Researcher: The target is a DUF1841 family protein, and the site is a largely helical surface rich in glutamates. The binder is a nanobody, numbered sequentially along its chain.

Target: MSACACSASTRKTAMSEHDDNDEDFAEATLIQAIENQLESGEPAAAKAVYNKLTLVGYEREEILELMALVLAHEVDAMLREDRPFDGAWYEQALRALPELPPEEQSDDQ

Starting binder: QLQLVESGGGLVQAGGSMRLSCAASRNFRQYIVGWHRQAPGKQRELVAKIHGTSTSYADSVKGRFTISRDNTKNTVYLQMNSLKVEDTAVYYCAARLRLLKKEYWGQGTQVTVSS

This is the structural model for those sequences.
Amino acid sequence: MSACACSASTRKTAMSEHDDNDEDFAEATLIQAIENQLESGEPAAAKAVYNKLTLVGYEREEILELMALVLAHEVDAMLREDRPFDGAWYEQALRALPELPPEEQSDDQ
Amino acid sequence: QLQLVESGGGLVQAGGSMRLSCAASRNFRQYIVGWHRQAPGKQRELVAKIHGTSTSYADSVKGRFTISRDNTKNTVYLQMNSLKVEDTAVYYCAARLRLLKKEYWGQGTQVTVSS
Repeated sequence: MSACACSASTRKTAMSEHDDNDEDFAEATLIQAIENQLESGEPAAAKAVYNKLTLVGYEREEILELMALVLAHEVDAMLREDRPFDGAWYEQALRALPELPPEEQSDDQ
Repeated sequence: QLQLVESGGGLVQAGGSMRLSCAASRNFRQYIVGWHRQAPGKQRELVAKIHGTSTSYADSVKGRFTISRDNTKNTVYLQMNSLKVEDTAVYYCAARLRLLKKEYWGQGTQVTVSS
């Protein structure tokens, strides 16, 4: 069995592929968090925006993706600025969907 | 419910250029957008894709094709230069959610490269 040697080449794979494994895990975690919010009803903005987007014709997967992108935006900002999660901003950004928050790194696009 | 419409195909001489457009029925910036092609009797193949500012290309078109996006027009383009007869195919636009993998496809546009 050379699975451990393949794990050492995972470091090479991670340099070329570190968006696959890490992104898949982070993405699954984001989607699970959105599903938990919808199931629990907390924050109230989550179910409200889900219902709004359903009524205007978005499919479930599209809505979950949009909500996950809002959550990811705040998580990234929280980590970058070394501050607590901003729940008030998060709820406001959810309610603004399908408008997404601006991308700070993508100004030149 | 997302609808994609390709346009810009037609007949072109080898060595020529052509630009395909993929217009979406609503904002689709959360999607990975790809151009695929299917020649007669061949399997459909990915030609180019764009997600945000990140692009990638099949080896067979690298250096000749450029994918780009205009979010204000909800449109993705495929600029095809130095066309070869081998590029003859139906070209399809597809949009896929990155997290949830759901895909939407256009109906395709024919590109015919004559020599």

Modeller: Every structure and binding outcome here is computed, not measured.

Researcher: The binder's His51, in CDR2, has no steady target contact. What's the verdict on His51 to Tyr?

Modeller: Favorable: stronger predicted binding. Tyr51 only grazes target Leu69, while binder Arg29 gains a hydrogen bond to the target's Leu100 backbone, so the benefit may be indirect. This mutant becomes the parent sequence.

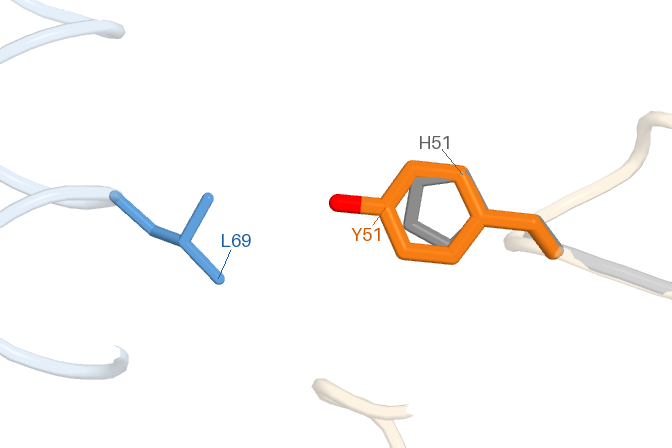
His51 to Tyr near target Leu69, with the old side chain gray, the new orange and the target blue. Dashes in these pictures mark polar contacts in a single prediction; only those that persist from model to model count as bonds in the text.

Researcher: Binder Ile32 touches target Met15, Leu97 lies against target Glu61 and Glu65, and binder Leu100 against target Ile31, Glu61, Leu64 and Glu65. Ile32 to Tyr, Leu97 to Asp and Leu100 to Phe together would impair recognition. True?

Modeller: True, severely, in the prediction. No reliable pose emerges. Aspartate may be repelled by the glutamates, but it isn't tested alone.

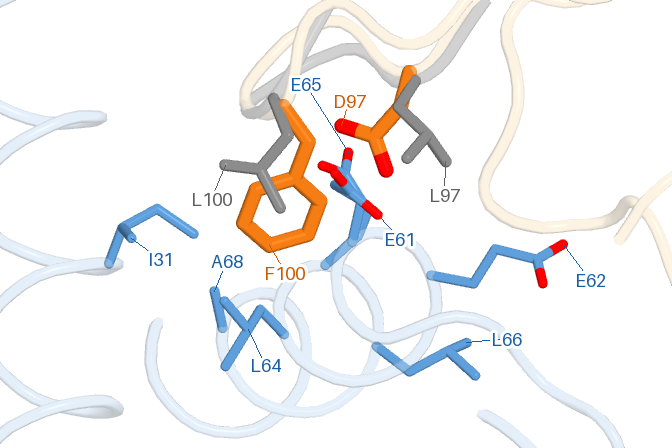
Leu97 to Asp and Leu100 to Phe near target Ile31, Glu61 and Glu65.

Researcher: Thr53 and Tyr104 hydrogen-bond to target Gln105 and Glu59, respectively. My colleague thinks Thr53 to Leu, Leu100 to Tyr and Tyr104 to Gly make a poorer binder. Your opinion?

Modeller: Yes, predicted binding is far poorer. Leu53 touches target Gln105 and Ser106, but the pose shifts, Tyr100 lacks leucine's backbone hydrogen bond to target Glu65, and Gly104 loses contact. Either loss could matter.

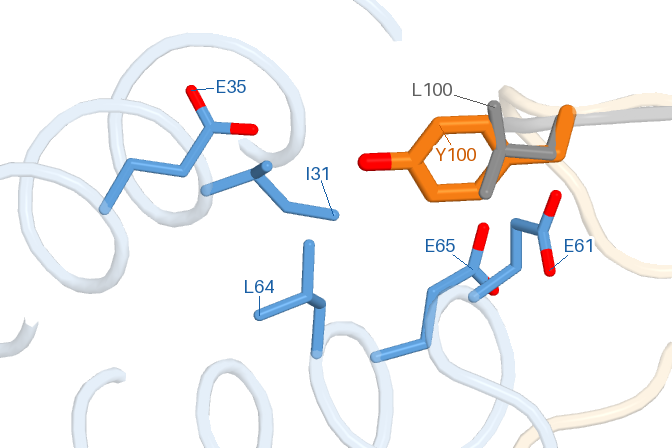
Leu100 to Tyr near target Ile31, Leu64 and Glu65.

Researcher: Binder Tyr31 hydrogen-bonds to target Glu62, and Arg96 contacts target Met15 and Glu17. What do Tyr31 to Arg, Ile32 to Val and Arg96 to Tyr do?

Modeller: They greatly weaken modelled binding, leaving no dependable pose. The blame can't be divided among them.

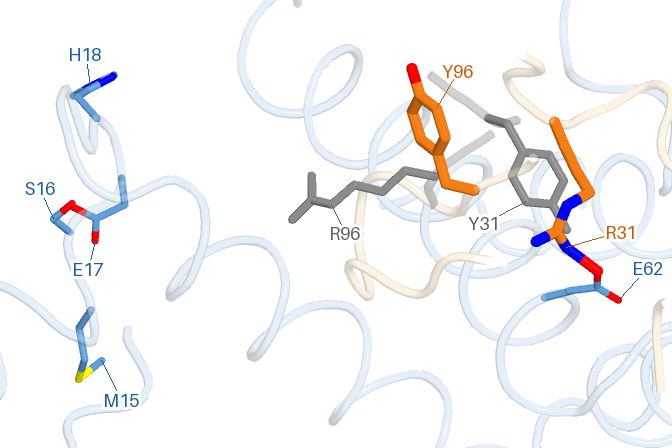
Tyr31 to Arg and Arg96 to Tyr near target Met15, Glu17 and Glu62.

Researcher: Is Leu97 to Tyr alone, beside target Glu61 and Glu65, worse than the parent sequence?

Modeller: Yes, far worse by prediction, with no settled pose. The ring probably fits poorly between the glutamates.

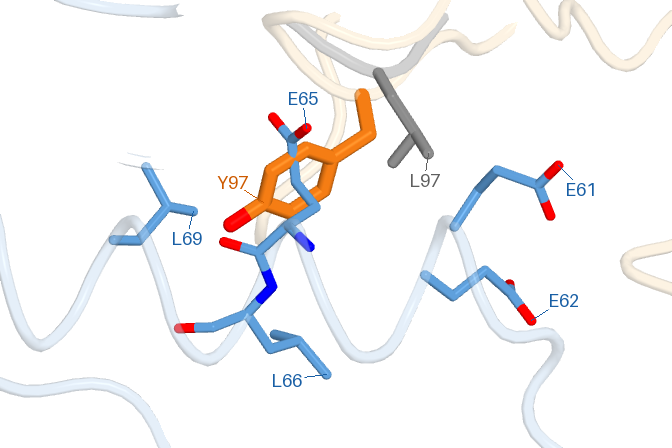
Leu97 to Tyr near target Glu61, Glu62 and Glu65.

Researcher: Gln30 rests on target Glu65 and Leu66. What's the verdict on Gln30 to Ile, Arg96 to Leu and Leu100 to Asp?

Modeller: Unfavorable: much weaker predicted binding, and no trustworthy pose. Added negative charge beside an acidic helix is one suspect.

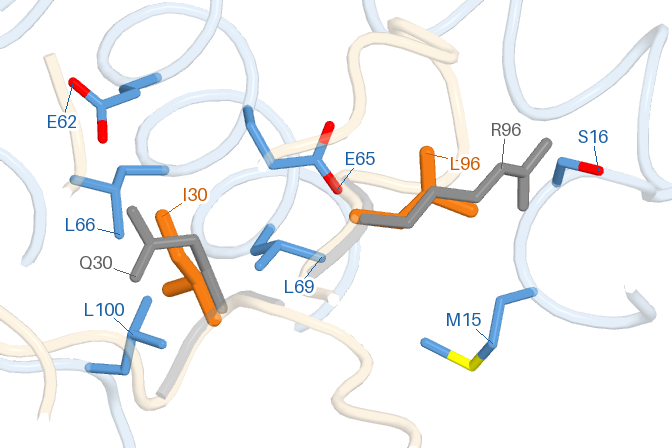
Gln30 to Ile and Arg96 to Leu near target Met15, Glu65 and Leu66.

Researcher: Leu97 to Thr, a smaller residue against target Glu61 and Glu65, would impair recognition. True?

Modeller: True, predicted recognition falls sharply. Thr97 reaches only Glu65, the pose shifts, and binder Leu100 loses its hold on that glutamate. Leucine's reach may keep CDR3 seated.

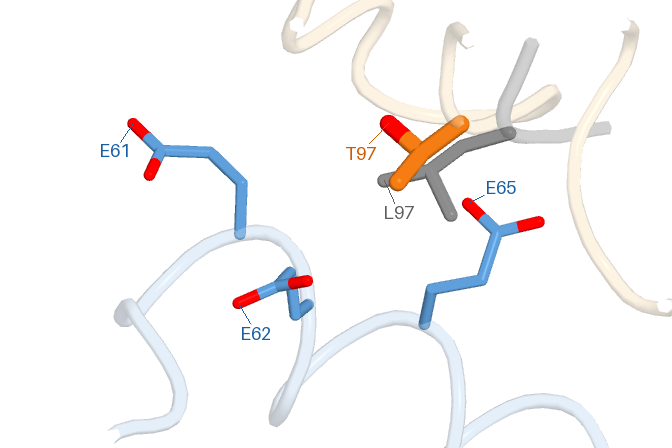
Leu97 to Thr near target Glu61, Glu62 and Glu65.

Researcher: Lys49 touches target Met15. Does Lys49 to Phe with Thr53 to Ser and Leu97 to Lys bind more poorly, as my colleague thinks?

Modeller: Yes, much more poorly by computation, with no convincing pose. Losing Leu97 could be enough.

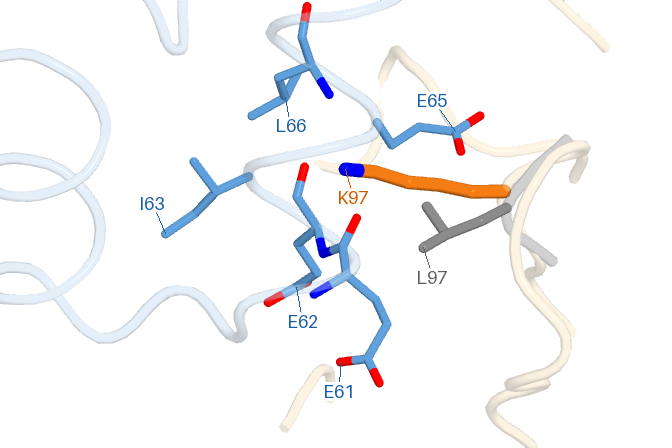
Leu97 to Lys near target Glu61, Glu62 and Glu65.

Researcher: Gly34 has no steady contact, and Lys101 forms a salt bridge with target Glu27. What do Ile32 to Met, Gly34 to Tyr and Lys101 to Phe do?

Modeller: They weaken predicted binding severely, and the pose is uncertain. Removing the salt bridge may contribute.

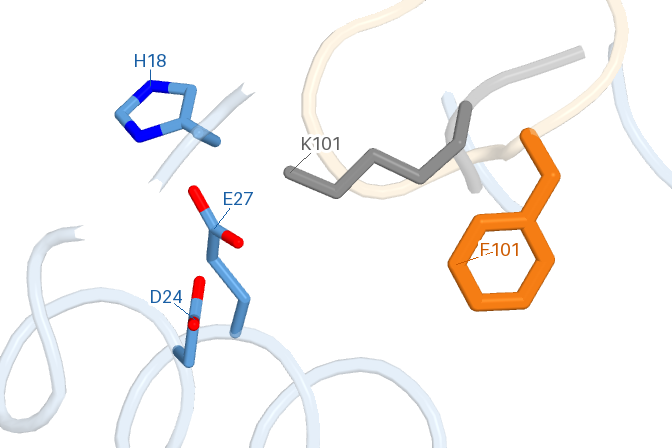
Lys101 to Phe near target His18, Asp24 and Glu27.

Researcher: Arg26 touches target Tyr58 and pairs with Glu62. Is the mutant with Arg26 to Ile, Lys49 to Tyr and Leu97 to Lys worse?

Modeller: Yes, far worse as modelled, without a reliable pose. It gives up both a charge pair and Leu97, either of which might explain it.

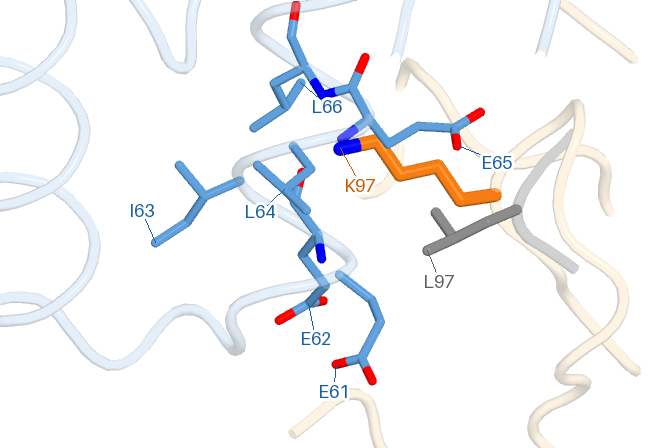
Leu97 to Lys near target Glu61, Leu64 and Glu65.

Researcher: Arg29 hydrogen-bonds to the target backbone at Leu100 and Pro101. What's the verdict on Arg29 to Pro, Tyr51 to Thr and Leu97 to Phe?

Modeller: Unfavorable: far weaker expected binding, and no clear pose. Proline can't donate those bonds, and a ring at 97 is already suspect.

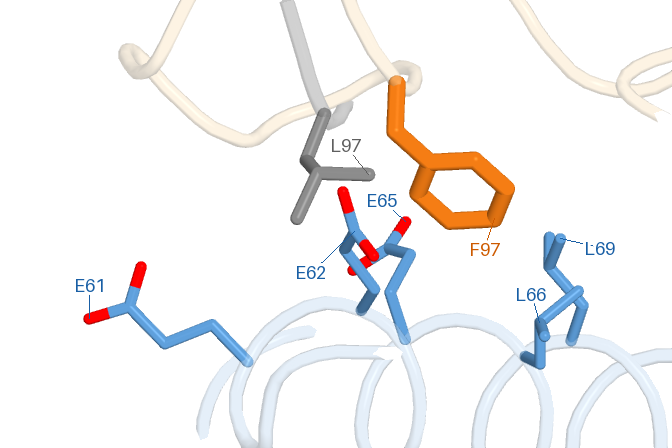
Leu97 to Phe near target Glu61, Glu62 and Glu65.

Researcher: Leu99 lies against target Glu27, Ile31 and Glu65. Leu97 to Ile, Leu99 to Val and Leu100 to Asp would impair recognition. True?

Modeller: True, the predicted loss is large, and no credible pose remains. Altered branching or added charge could be responsible.

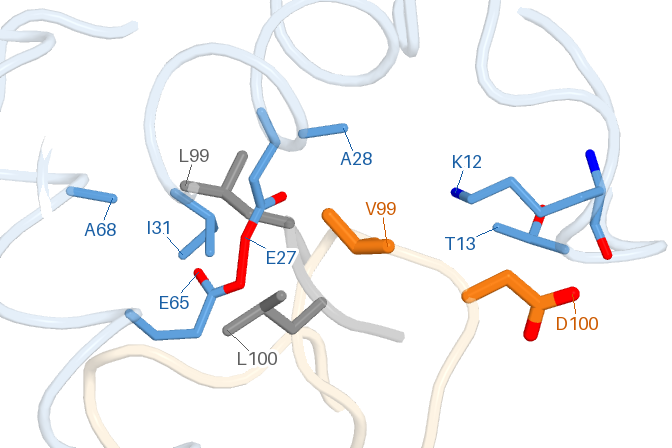
Leu99 to Val and Leu100 to Asp near target Glu27, Ile31 and Glu65.

Researcher: My colleague expects poorer binding from Leu100 to Val alone, against target Ile31, Glu61, Leu64 and Glu65. Do you agree?

Modeller: No, predicted binding is comparable. Valine keeps those contacts and the backbone bond to Glu65, so a smaller side chain seems sufficient. The parent sequence still keeps leucine.

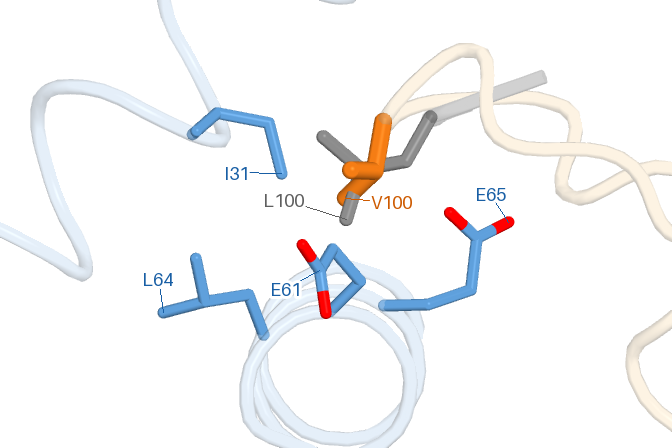
Leu100 to Val near target Ile31, Glu61, Leu64 and Glu65.

Researcher: Arg98 pairs with target Glu27, and Lys102 with target Glu59 and Glu61. What do Arg29 to Lys, Arg98 to Lys and Lys102 to Arg do?

Modeller: They greatly weaken computed binding, with no firm pose. Every charge is preserved, so shape and hydrogen-bond geometry probably matter at one or more of these positions.

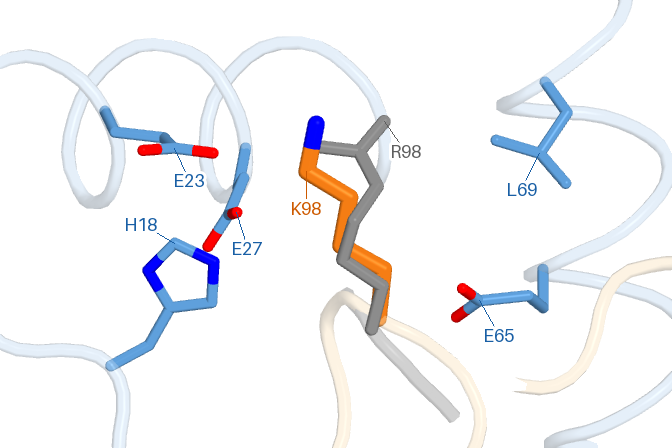
Arg98 to Lys near target Glu23, Glu27 and Glu65.

Researcher: Tyr51 just brushes target Leu69. Is Tyr51 to Ile worse than the parent sequence?

Modeller: Yes, much worse in the prediction, which can't place the binder reliably. So slight a contact doesn't explain that.

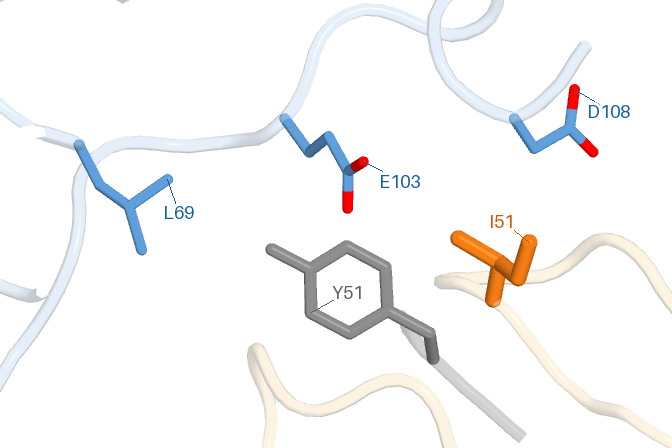
Tyr51 to Ile near target Leu69, Glu103 and Asp108.

Researcher: Besides touching target Ile31, Leu99 bonds to Glu65 through its backbone. What's the verdict on Leu99 to Lys?

Modeller: Unfavorable: far weaker predicted binding. In a shifted pose, lysine pairs with target Glu23 but loses Ile31 and the backbone bond. A salt bridge apparently can't replace that packing.

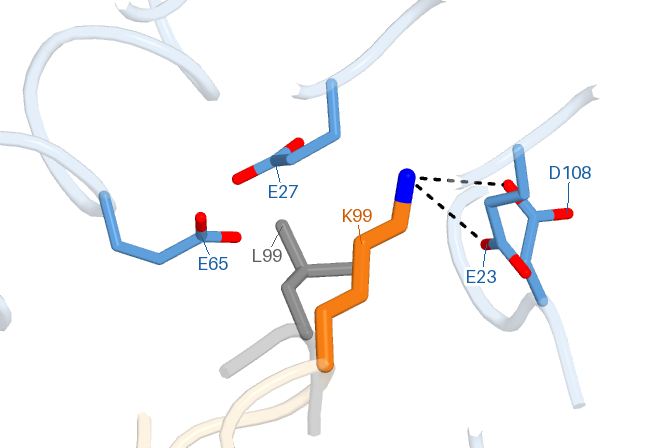
Leu99 to Lys near target Glu23, Glu27 and Glu65.

Researcher: In the binder, Gln30 touches target Glu65 and Leu66, Gly34 has no steady partner, and Leu100 covers the patch around target Ile31. Gln30 to Ile, Gly34 to Tyr and Leu100 to Thr would impair recognition. True?

Modeller: Not true; predicted recognition improves, and this becomes the parent sequence. The pose shifts, Ile30 adds target Leu69, and Thr100 gives up Leu64 but adds hydrogen bonds to Glu65 and the Glu61 backbone. Tyr34 makes no steady contact. Both the packing and the new bonds may help, though no replacement is isolated.

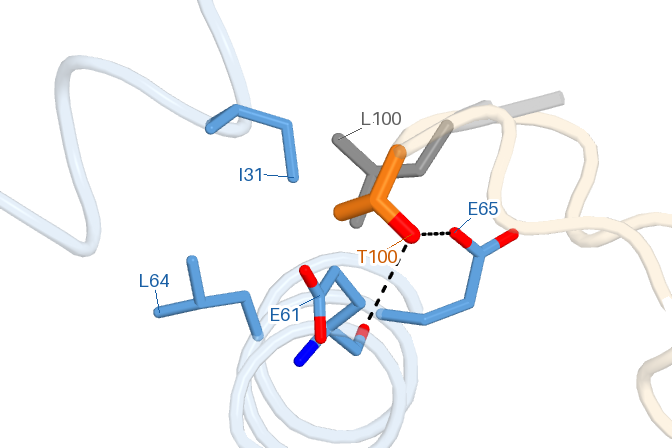
Leu100 to Thr near target Ile31, Glu61, Leu64 and Glu65.

Researcher: Arg98 pairs with target Glu27, and its backbone bonds to Glu65. Does Arg98 to Asn bind more poorly, as my colleague suspects?

Modeller: Yes, predicted binding is far poorer, with no dependable pose. Short, neutral asparagine can't form the salt bridge, which likely matters.

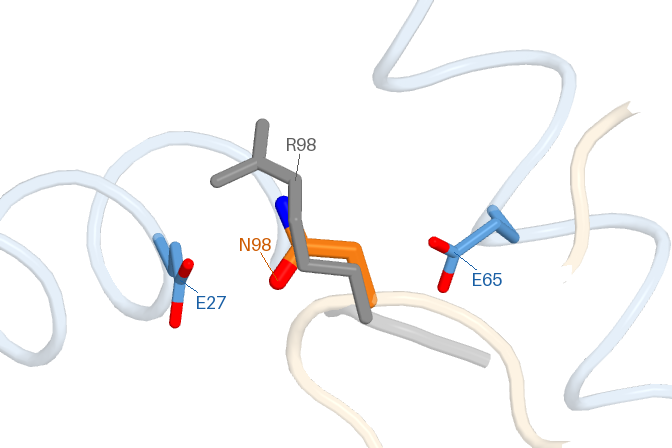
Arg98 to Asn near target Glu27 and Glu65.

Researcher: Leu97 now touches target Glu61, Glu62 and Glu65. What does Leu97 to Lys do alone?

Modeller: It weakens modelled binding greatly. Lysine pairs with target Glu27 and Glu65, but in a different pose. Leucine probably suits this spot by lying against the glutamates' nonpolar stems.

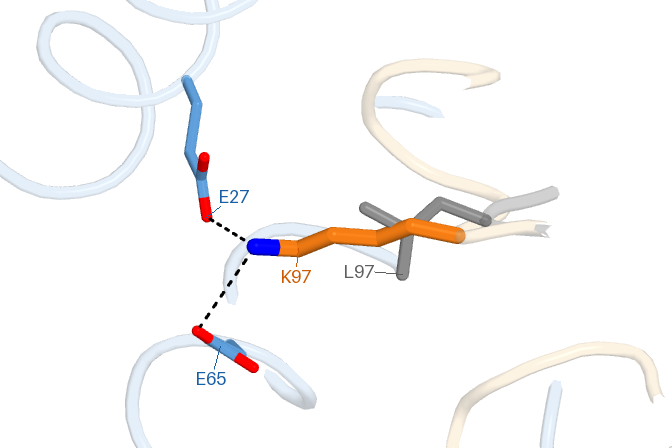
Leu97 to Lys near target Glu27 and Glu65.

Researcher: Which mutant ranks highest overall?

Modeller: The one carrying Gln30 to Ile, Gly34 to Tyr, His51 to Tyr and Leu100 to Thr. Its predicted binding is far better than the starting binder's, with moderate confidence in the interface.

Its sequence: QLQLVESGGGLVQAGGSMRLSCAASRNFRIYIVYWHRQAPGKQRELVAKIYGTSTSYADSVKGRFTISRDNTKNTVYLQMNSLKVEDTAVYYCAARLRLTKKEYWGQGTQVTVSS

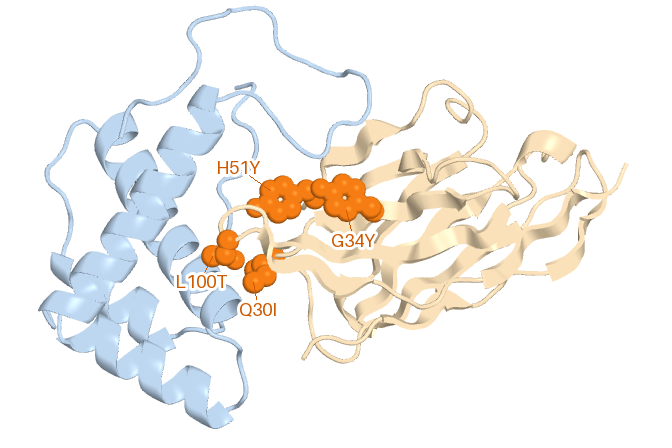
The final complex, target pale blue and binder pale orange, with side chains that differ from the start as orange spheres.

Researcher: So what does this target want from a binder?

Modeller: The predictions favor a CDR3 whose backbone at 98 to 100 hydrogen-bonds to target Glu65, with leucines at 97 and 99 against the glutamate stems and target Ile31. Binder position 100 accepts leucine or valine, and threonine appears in the best combination, alongside Ile30 on the target's Leu66 and Leu69. Arginine is favored at 98, facing target Glu27, and tyrosine at 51, for unclear reasons. Binder Arg26, Tyr31, Lys101 and Tyr104 supply surrounding salt bridges and hydrogen bonds, though none is tested alone.

The predictions argue against replacing Leu97 or putting lysine at 99, however acidic the surface looks. Aspartate and aromatic rings at 100 also look unfavorable, though that evidence comes only from combined replacements.